Nanobody mutations against Mammaliicoccus kinase-associated lipoprotein B

Target, kinase-associated lipoprotein B: MLYQFPHKTGQYVVEIIDEKGEEKLIQVLAVLKHPRQGDIHNPNEVENVFFHERKALSKYEKRYTSPQFLKEYTLELPDYISSLKSALNELEDKMSKRDNAYSKEALKCIQQLKLDYERQYKTNF

Starting nanobody and first template, numbered sequentially: QVQLVESGGGSVQAGGSLRLSCAASGSKFWILRMGWFRQAPGKEREGVAALNWLEGKTYYADSVKGRFTVSLDNAKNTVYLQMNSLKPEDTALYYCAADEYYGAGHLSAELYDYWGQGTQVTVSA

In silico complex, binder last:
């Protein structure tokens, strides 16, 4: 059974692989929405914050979560790398259409992420 | 494409009530936060009320606390704004907005990615 799982402004397709008490142990299978860049506690700010690159969760990365953060996913499971490329491109497109200091910093992070992902997965982004 | 459709606007005399609805459709993401915003002519858009589906928490501008109530119908993917004890100062174009969840800034319009076209509320003295 596949589920949608939101995590730190990203969204993922996951499966439950174990249970511990009331929590579910999930693992990541695909990326639906790439995390936004920068500080999630000070969203859309660049001043007086450390502006972070934020990678998507990796394939098979595992986390415990409460069931309330899991929604059944009934669509086809995409390939992880293809889904990561698509999700990052969608974020890039969104940021490219904005004209502010935040979007400029986010685009710099996205360009660096492409290089990091190319190194990690040995394919073009 | 996410679509947000507002309804329920209209004209009412001071002290009256209106109920706004906002139906969401077309998202491949799990929409986890919805908010109501308003803009009167010549004024900045301001947050009115918001609801986070995961936490079940609601947020209100001070100017509407105790008069307005936001609620959801999960079965219909619809958020409502019940507006009681309306004042002429509440006259504005009311917008529904949606987002994939941020940890802060629930009434900050710049954080919401999807917007409806708005519904007019007019309150006569």
């Amino acid at each position: 059974m596949l589920y949608q799982f939101p995590h730190k402004t990203g969204q993922y397709v996951v499966e439950i692989i174990d249970e511990k008490g009331e929590e579910k142990l999930i693992q990541v299978l695909a990326v639906l929405k790439h995390p936004r860049q920068g500080d999630i506690h000070n969203p859309n700010e660049v001043e007086n914050v450390f502006f972070h690159e934020r990678k998507a969760l990796s394939k098979y990365e595992k986390r415990y979560t409460s069931p309330q953060f899991l929604k059944e996913y009934t669509l086809e499971l995409p390939d992880y790398i293809s889904s990561l490329k698509s999700a990052l491109n969608e974020l890039e497109d969104k940021m490219s259409k904005r004209d502010n200091a935040y979007s400029k910093e986010a685009l710099k992070c996205i360009q660096q992420l492409k290089l990091d992902y190319e190194r990690q997965y040995k394919t073009n982004f | 494409q996410v679509q947000l459709v507002e309804s329920g606007g209209g004209s009412v005399q001071a002290g009256g009530s209106l109920r706004l609805s906002c139906a969401a459709s077309g998202s491949k993401f799990w929409i986890l936060r919805m908010g109501w915003f308003r803009q009167a002519p010549g004024k900045e858009r301001e947050g009115v009320a918001a609801l986070n589906w995961l936490e079940g928490k609601t947020y209100y501008a001070d100017s509407v606390k105790g008069r307005f109530t936001v609620s959801l119908d999960n079965a219909k993917n619809t958020v409502y704004l019940q507006m009681n004890s309306l004042k002429p100062e509440d006259t504005a174009l009311y917008y529904c907005a949606a987002d994939e969840y941020y940890g802060a800034g629930h009434l900050s319009a710049e954080l919401y990615d999807y917007w409806g076209q708005g519904t007019q509320v007019t309150v006569s003295a």

All structures were predicted, and every effect on binding was computed from them rather than measured.

Trial 1 was L32D/D113T. In the nanobody, CDR1 residue L32 had rested on target P6, and CDR3 residue D113 had formed salt bridges with target K33 and K94. Due to the pair, the predicted interaction was severely undermined. No reliable pose emerged. Either a charge beside the proline or the loss of an acid facing two lysines could have been responsible.

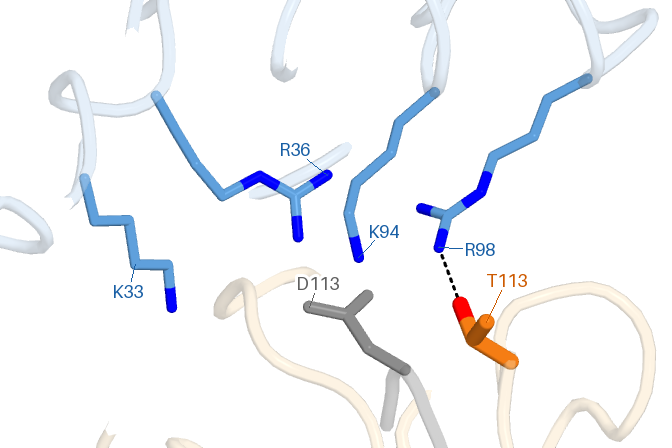
D113T near target K33, R36, K94 and R98, with the old side chain gray, the new one orange and target residues blue. These views use one predicted model apiece and draw its polar contacts as dashes; only those that persist from model to model count as bonds in the text.

Trial 2 made W30V/L54V. W30 in CDR1 had lain against target Q4, P6, F69, L70 and K71, with a backbone hydrogen bond to Q11, while L54 in CDR2 had touched target F69. Predicted affinity afterwards was greatly reduced. The nanobody could not be placed with confidence, perhaps because two short valines covered too little of this largely nonpolar patch.

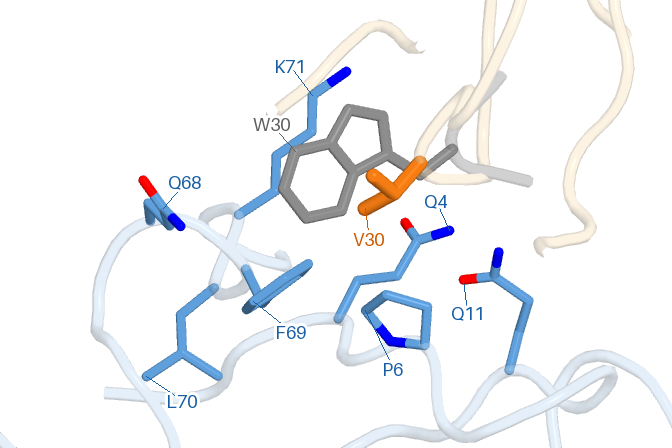
W30V with target Q4, P6, Q11 and Q68 to K71.

Trial 3, L111V, shortened a CDR3 leucine that had contacted target P43 and N44. The variant was predicted to bind about as tightly as the template, which stayed. V111 still met P43 and made a backbone hydrogen bond to target R36, suggesting that leucine's extra length contributed little.

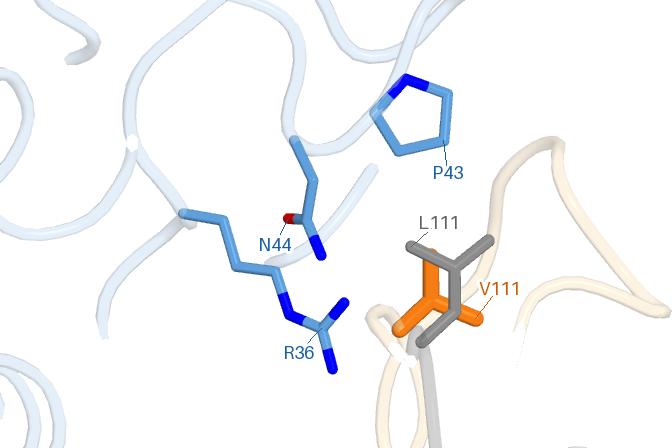
L111V with target R36, P43 and N44.

Trial 4, L54W, enlarged the residue beside target F69. Due to this mutation, the modelled interaction was weakened. The pose was uncertain. Tryptophan is also hydrophobic, so its bulk or shape was the likelier problem.

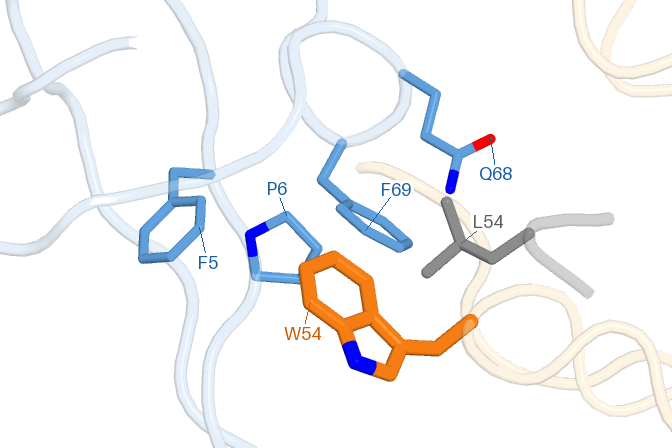
L54W with target F5, P6, Q68 and F69.

Trial 5 was E100Y/Y102H in CDR3. E100 had lain against target K33 and formed a salt bridge with it, whereas nanobody Y102 had only grazed target T9. Expected affinity was essentially unchanged, and the template was retained. Y100 still leaned on K33, and H102 found no stable partner. A ring against the lysine's hydrocarbon stem may have offset the lost charge pair.

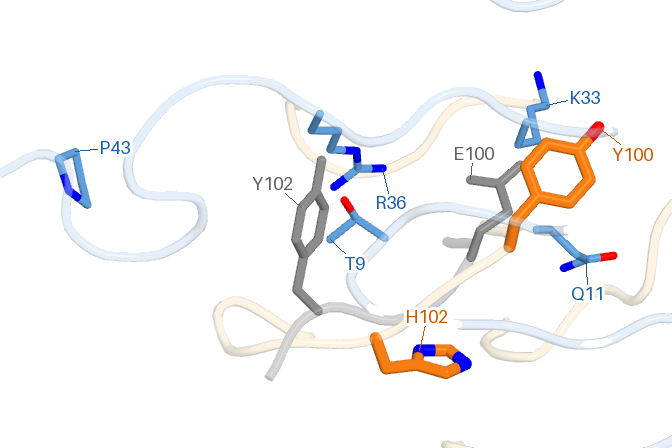
E100Y/Y102H with target T9, Q11, K33, R36 and P43.

Trial 6, L54Q, put an amide in place of the leucine on target F69. The variant was predicted to bind far less tightly than the template. It had no dependable pose. Together with L54W, this suggested a need for both moderate size and nonpolar character.

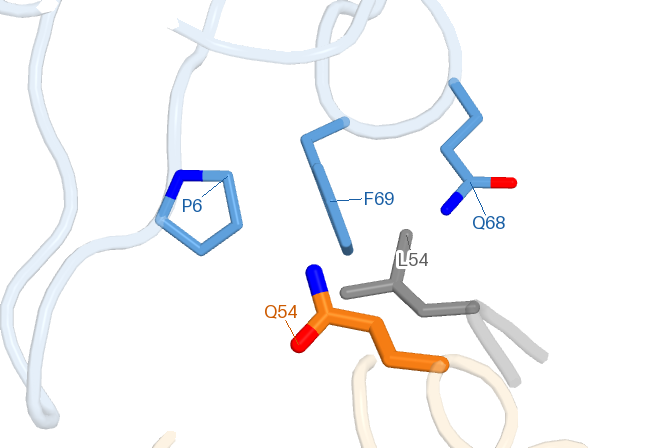
L54Q with target P6, Q68 and F69.

Trial 7, W30L/L54N, changed both nanobody residues that had touched target F69. Due to these mutations, the computed interaction was undermined. The binding mode was unresolved. Leucine offers less surface than tryptophan and asparagine is polar, but their effects could not be separated.

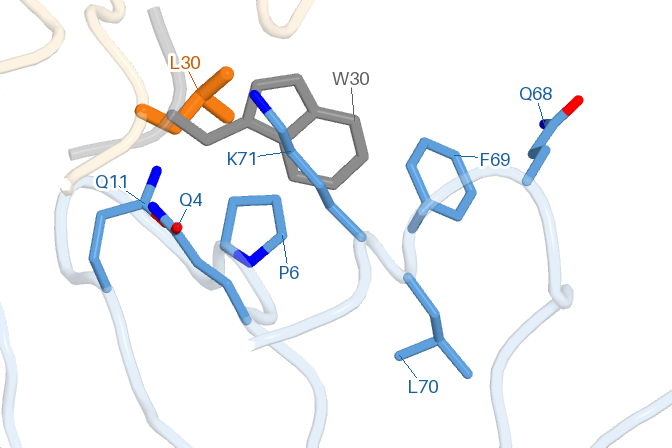
W30L with target Q4, P6, Q11 and Q68 to K71.

Trial 8 made D113S/Y114W. D113 had paired with target K33 and K94, while Y114 had lacked a lasting contact. Predicted affinity fell sharply. No trustworthy pose was found. As in trial 1, removal of the acid was a plausible cause, although the larger neighbor may have contributed.

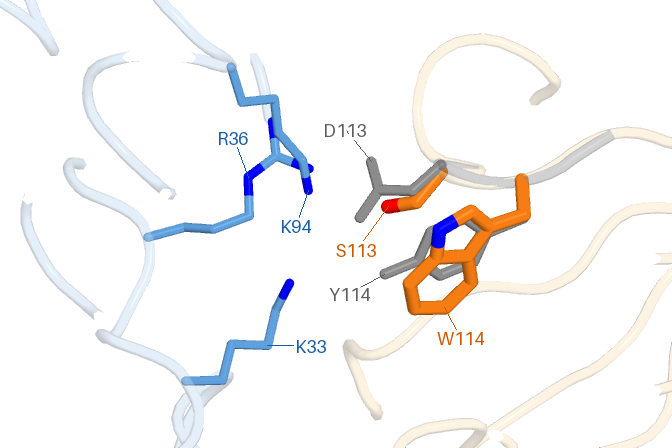
D113S/Y114W laid onto the template's pose, with target K33, R36 and K94.

Trial 9, L54E/E100L, replaced the leucine on target F69 and the glutamate paired with target K33. The modelled complex was much weaker than the template's. Its arrangement was uncertain. Since trial 5 had tolerated losing E100, the charge at position 54 was the stronger suspect.

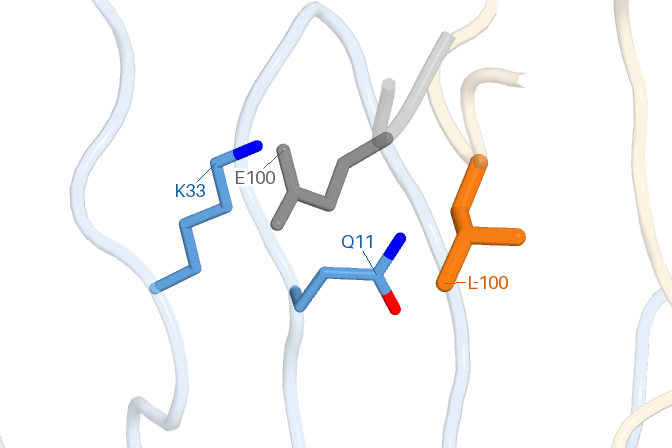
E100L with target Q11 and K33.

Trial 10 was E110Q/L111I in CDR3. E110 had brushed target N44 and R98, and L111 had rested on P43 and N44. The pair left the predicted interaction about the same and was not kept. Q110 and I111 made backbone hydrogen bonds to target N44 and R36 respectively, I111 stayed on P43, and nanobody D113 gained a salt bridge with R98. These contacts did not explain why nothing was gained overall.

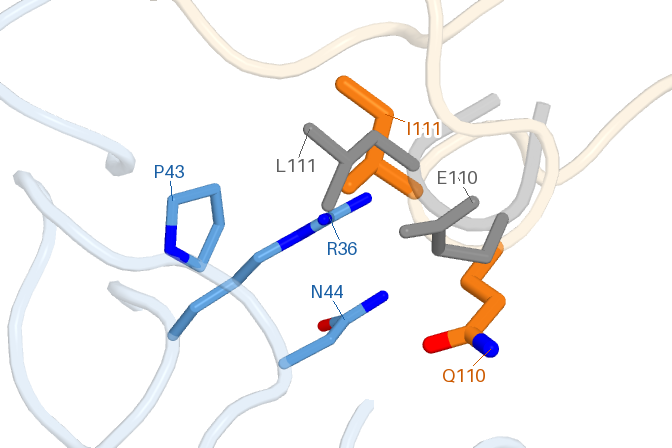
E110Q/L111I with target R36, P43 and N44.

Trial 11, L32F/D113E, enlarged the residue on target P6 and lengthened the acid facing target K33 and K94. Computed affinity was reduced. The pose was again unreliable. Hydrophobicity and charge were both preserved, so fit probably mattered at one or both sites.

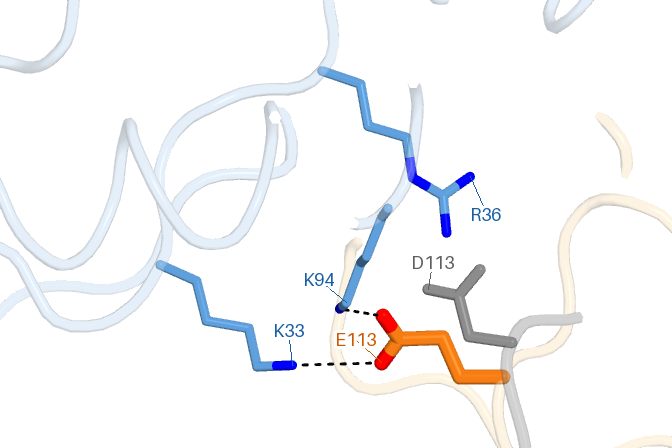
D113E with target K33, R36 and K94.

Trial 12 made G103S/A104S in CDR3. G103 had held no consistent contact, and A104 had skimmed target H41 and P43. The variant was predicted to bind more tightly and became the template. S104 hydrogen-bonded to the backbone of target I40 and sat against P43, while S103 lightly touched target T9 and R36. Nanobody D113 also reached target R98. Small hydroxyl groups may have suited the target loop's exposed backbone, though neither serine was tested alone.

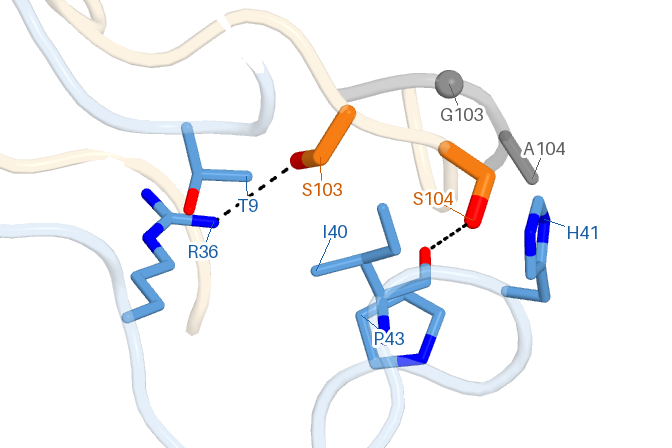
G103S/A104S with target T9, R36, I40, H41 and P43.

Trial 13 was K28Y/S103P. In the new template, K28 in CDR1 had just reached target E90, and S103 had grazed T9 and R36. Due to the pair, the predicted interaction was weakened. Y28 brushed target Q4 and P103 met H41, but nanobody W30 lost target P6 and nanobody Y101 lost target K33. Those losses apparently outweighed moving nanobody R33 away from the like-charged target R36. Proline's rigidity may have shifted the fit, but K28Y could also have done so.

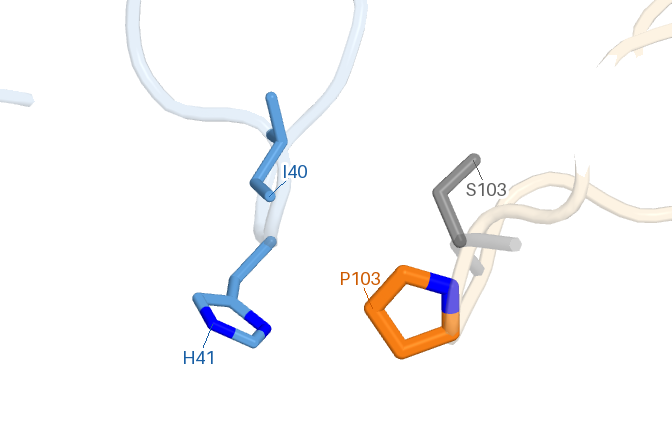
S103P with target I40 and H41, the template laid onto the variant's pose.

Trial 14, W30Y, exchanged the aromatic that had contacted target P6, F69, L70 and K71 and bonded through its backbone to Q11. Expected affinity dropped steeply. No convincing pose remained. This single mutation suggested that the patch needed tryptophan's broad double ring, consistent with the valine and leucine variants.

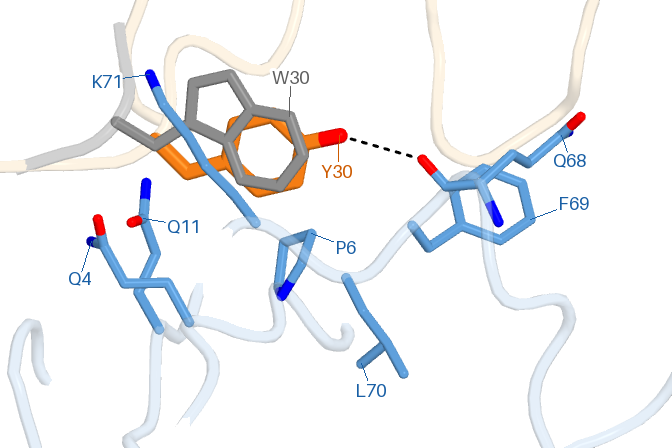
W30Y with target Q4, P6, Q11 and Q68 to K71.

Trial 15 made L111F. The leucine had touched target P43 and N44, with a backbone hydrogen bond to R36. The modelled complex was tighter than the template's, and the mutation was carried forward. F111 kept that bond and lay against target R36 and target Y102. Nanobody K28 and W30 also gained hydrogen bonds to target Q4. A flat ring can stack against arginine and tyrosine, which may explain why it helped where valine and isoleucine had not.

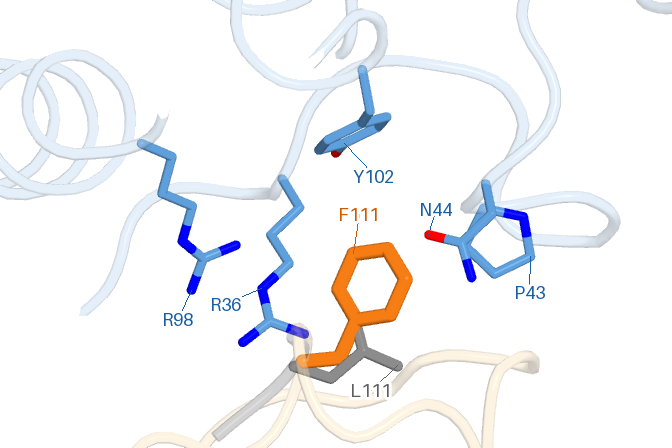
L111F with target R36, P43, N44, R98 and Y102.

Trial 16 was E100D/Y101E. E100 had formed a salt bridge with target K33 and a backbone hydrogen bond to Q11. Y101 had rested on target K33 and R36 and bonded to the H34 backbone. Due to the pair, the predicted interaction was reinforced, and both mutations were kept. D100 preserved the glutamate's contacts, while E101 formed salt bridges with target K33, R36 and K94. Nanobody D113 lost a salt bridge to R36. The added acid probably suited this basic cluster, although its effect was not isolated.

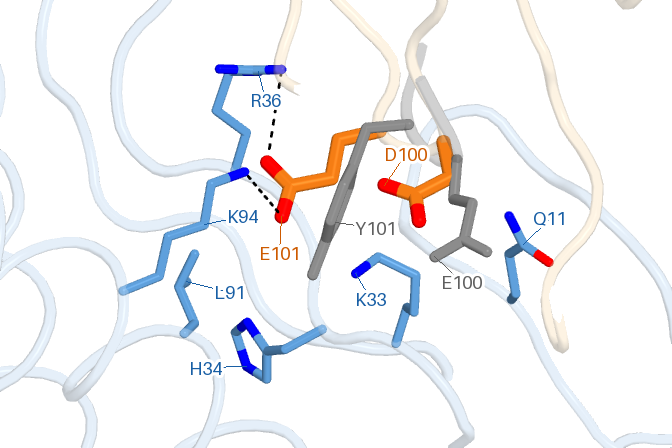
E100D/Y101E with target Q11, K33, H34, R36, L91 and K94.

The best design carried E100D/Y101E/G103S/A104S/L111F. It was predicted to bind far better than the starting nanobody, with moderate confidence in the modelled interface.

Final nanobody: QVQLVESGGGSVQAGGSLRLSCAASGSKFWILRMGWFRQAPGKEREGVAALNWLEGKTYYADSVKGRFTVSLDNAKNTVYLQMNSLKPEDTALYYCAADDEYSSGHLSAEFYDYWGQGTQVTVSA

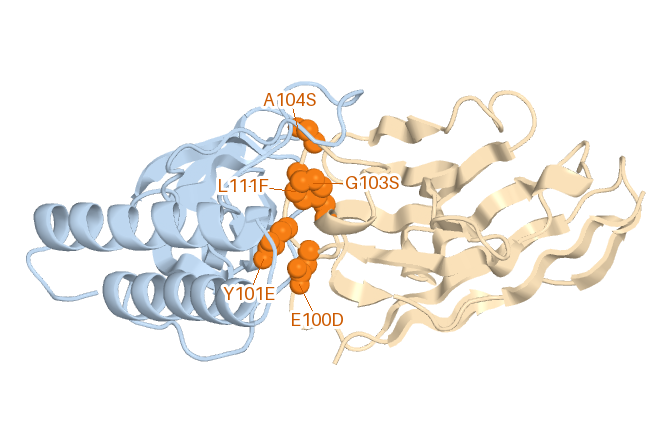
The final complex, with the target pale blue, the nanobody pale orange and side chains differing from the start as orange spheres.

Overall, the predictions favored nonpolar side chains of the right shape around target P6 and F69. Nanobody W30 spanned this patch, L32 rested on P6, and L54 ended up against target P6, H7 and K8, with nanobody W53 on Q68 and F69. At the target's basic cluster of K33, R36, K94 and R98, they favored CDR3 acids: D99, D100, E101 and D113. They also favored an aromatic at nanobody position 111, against target R36 and Y102, and the serine pair at 103 and 104. The changes to avoid were smaller residues at position 30 and polar or bulky ones at 54. Replacing L32 or D113 also looked unfavorable, although those positions were only changed alongside another mutation.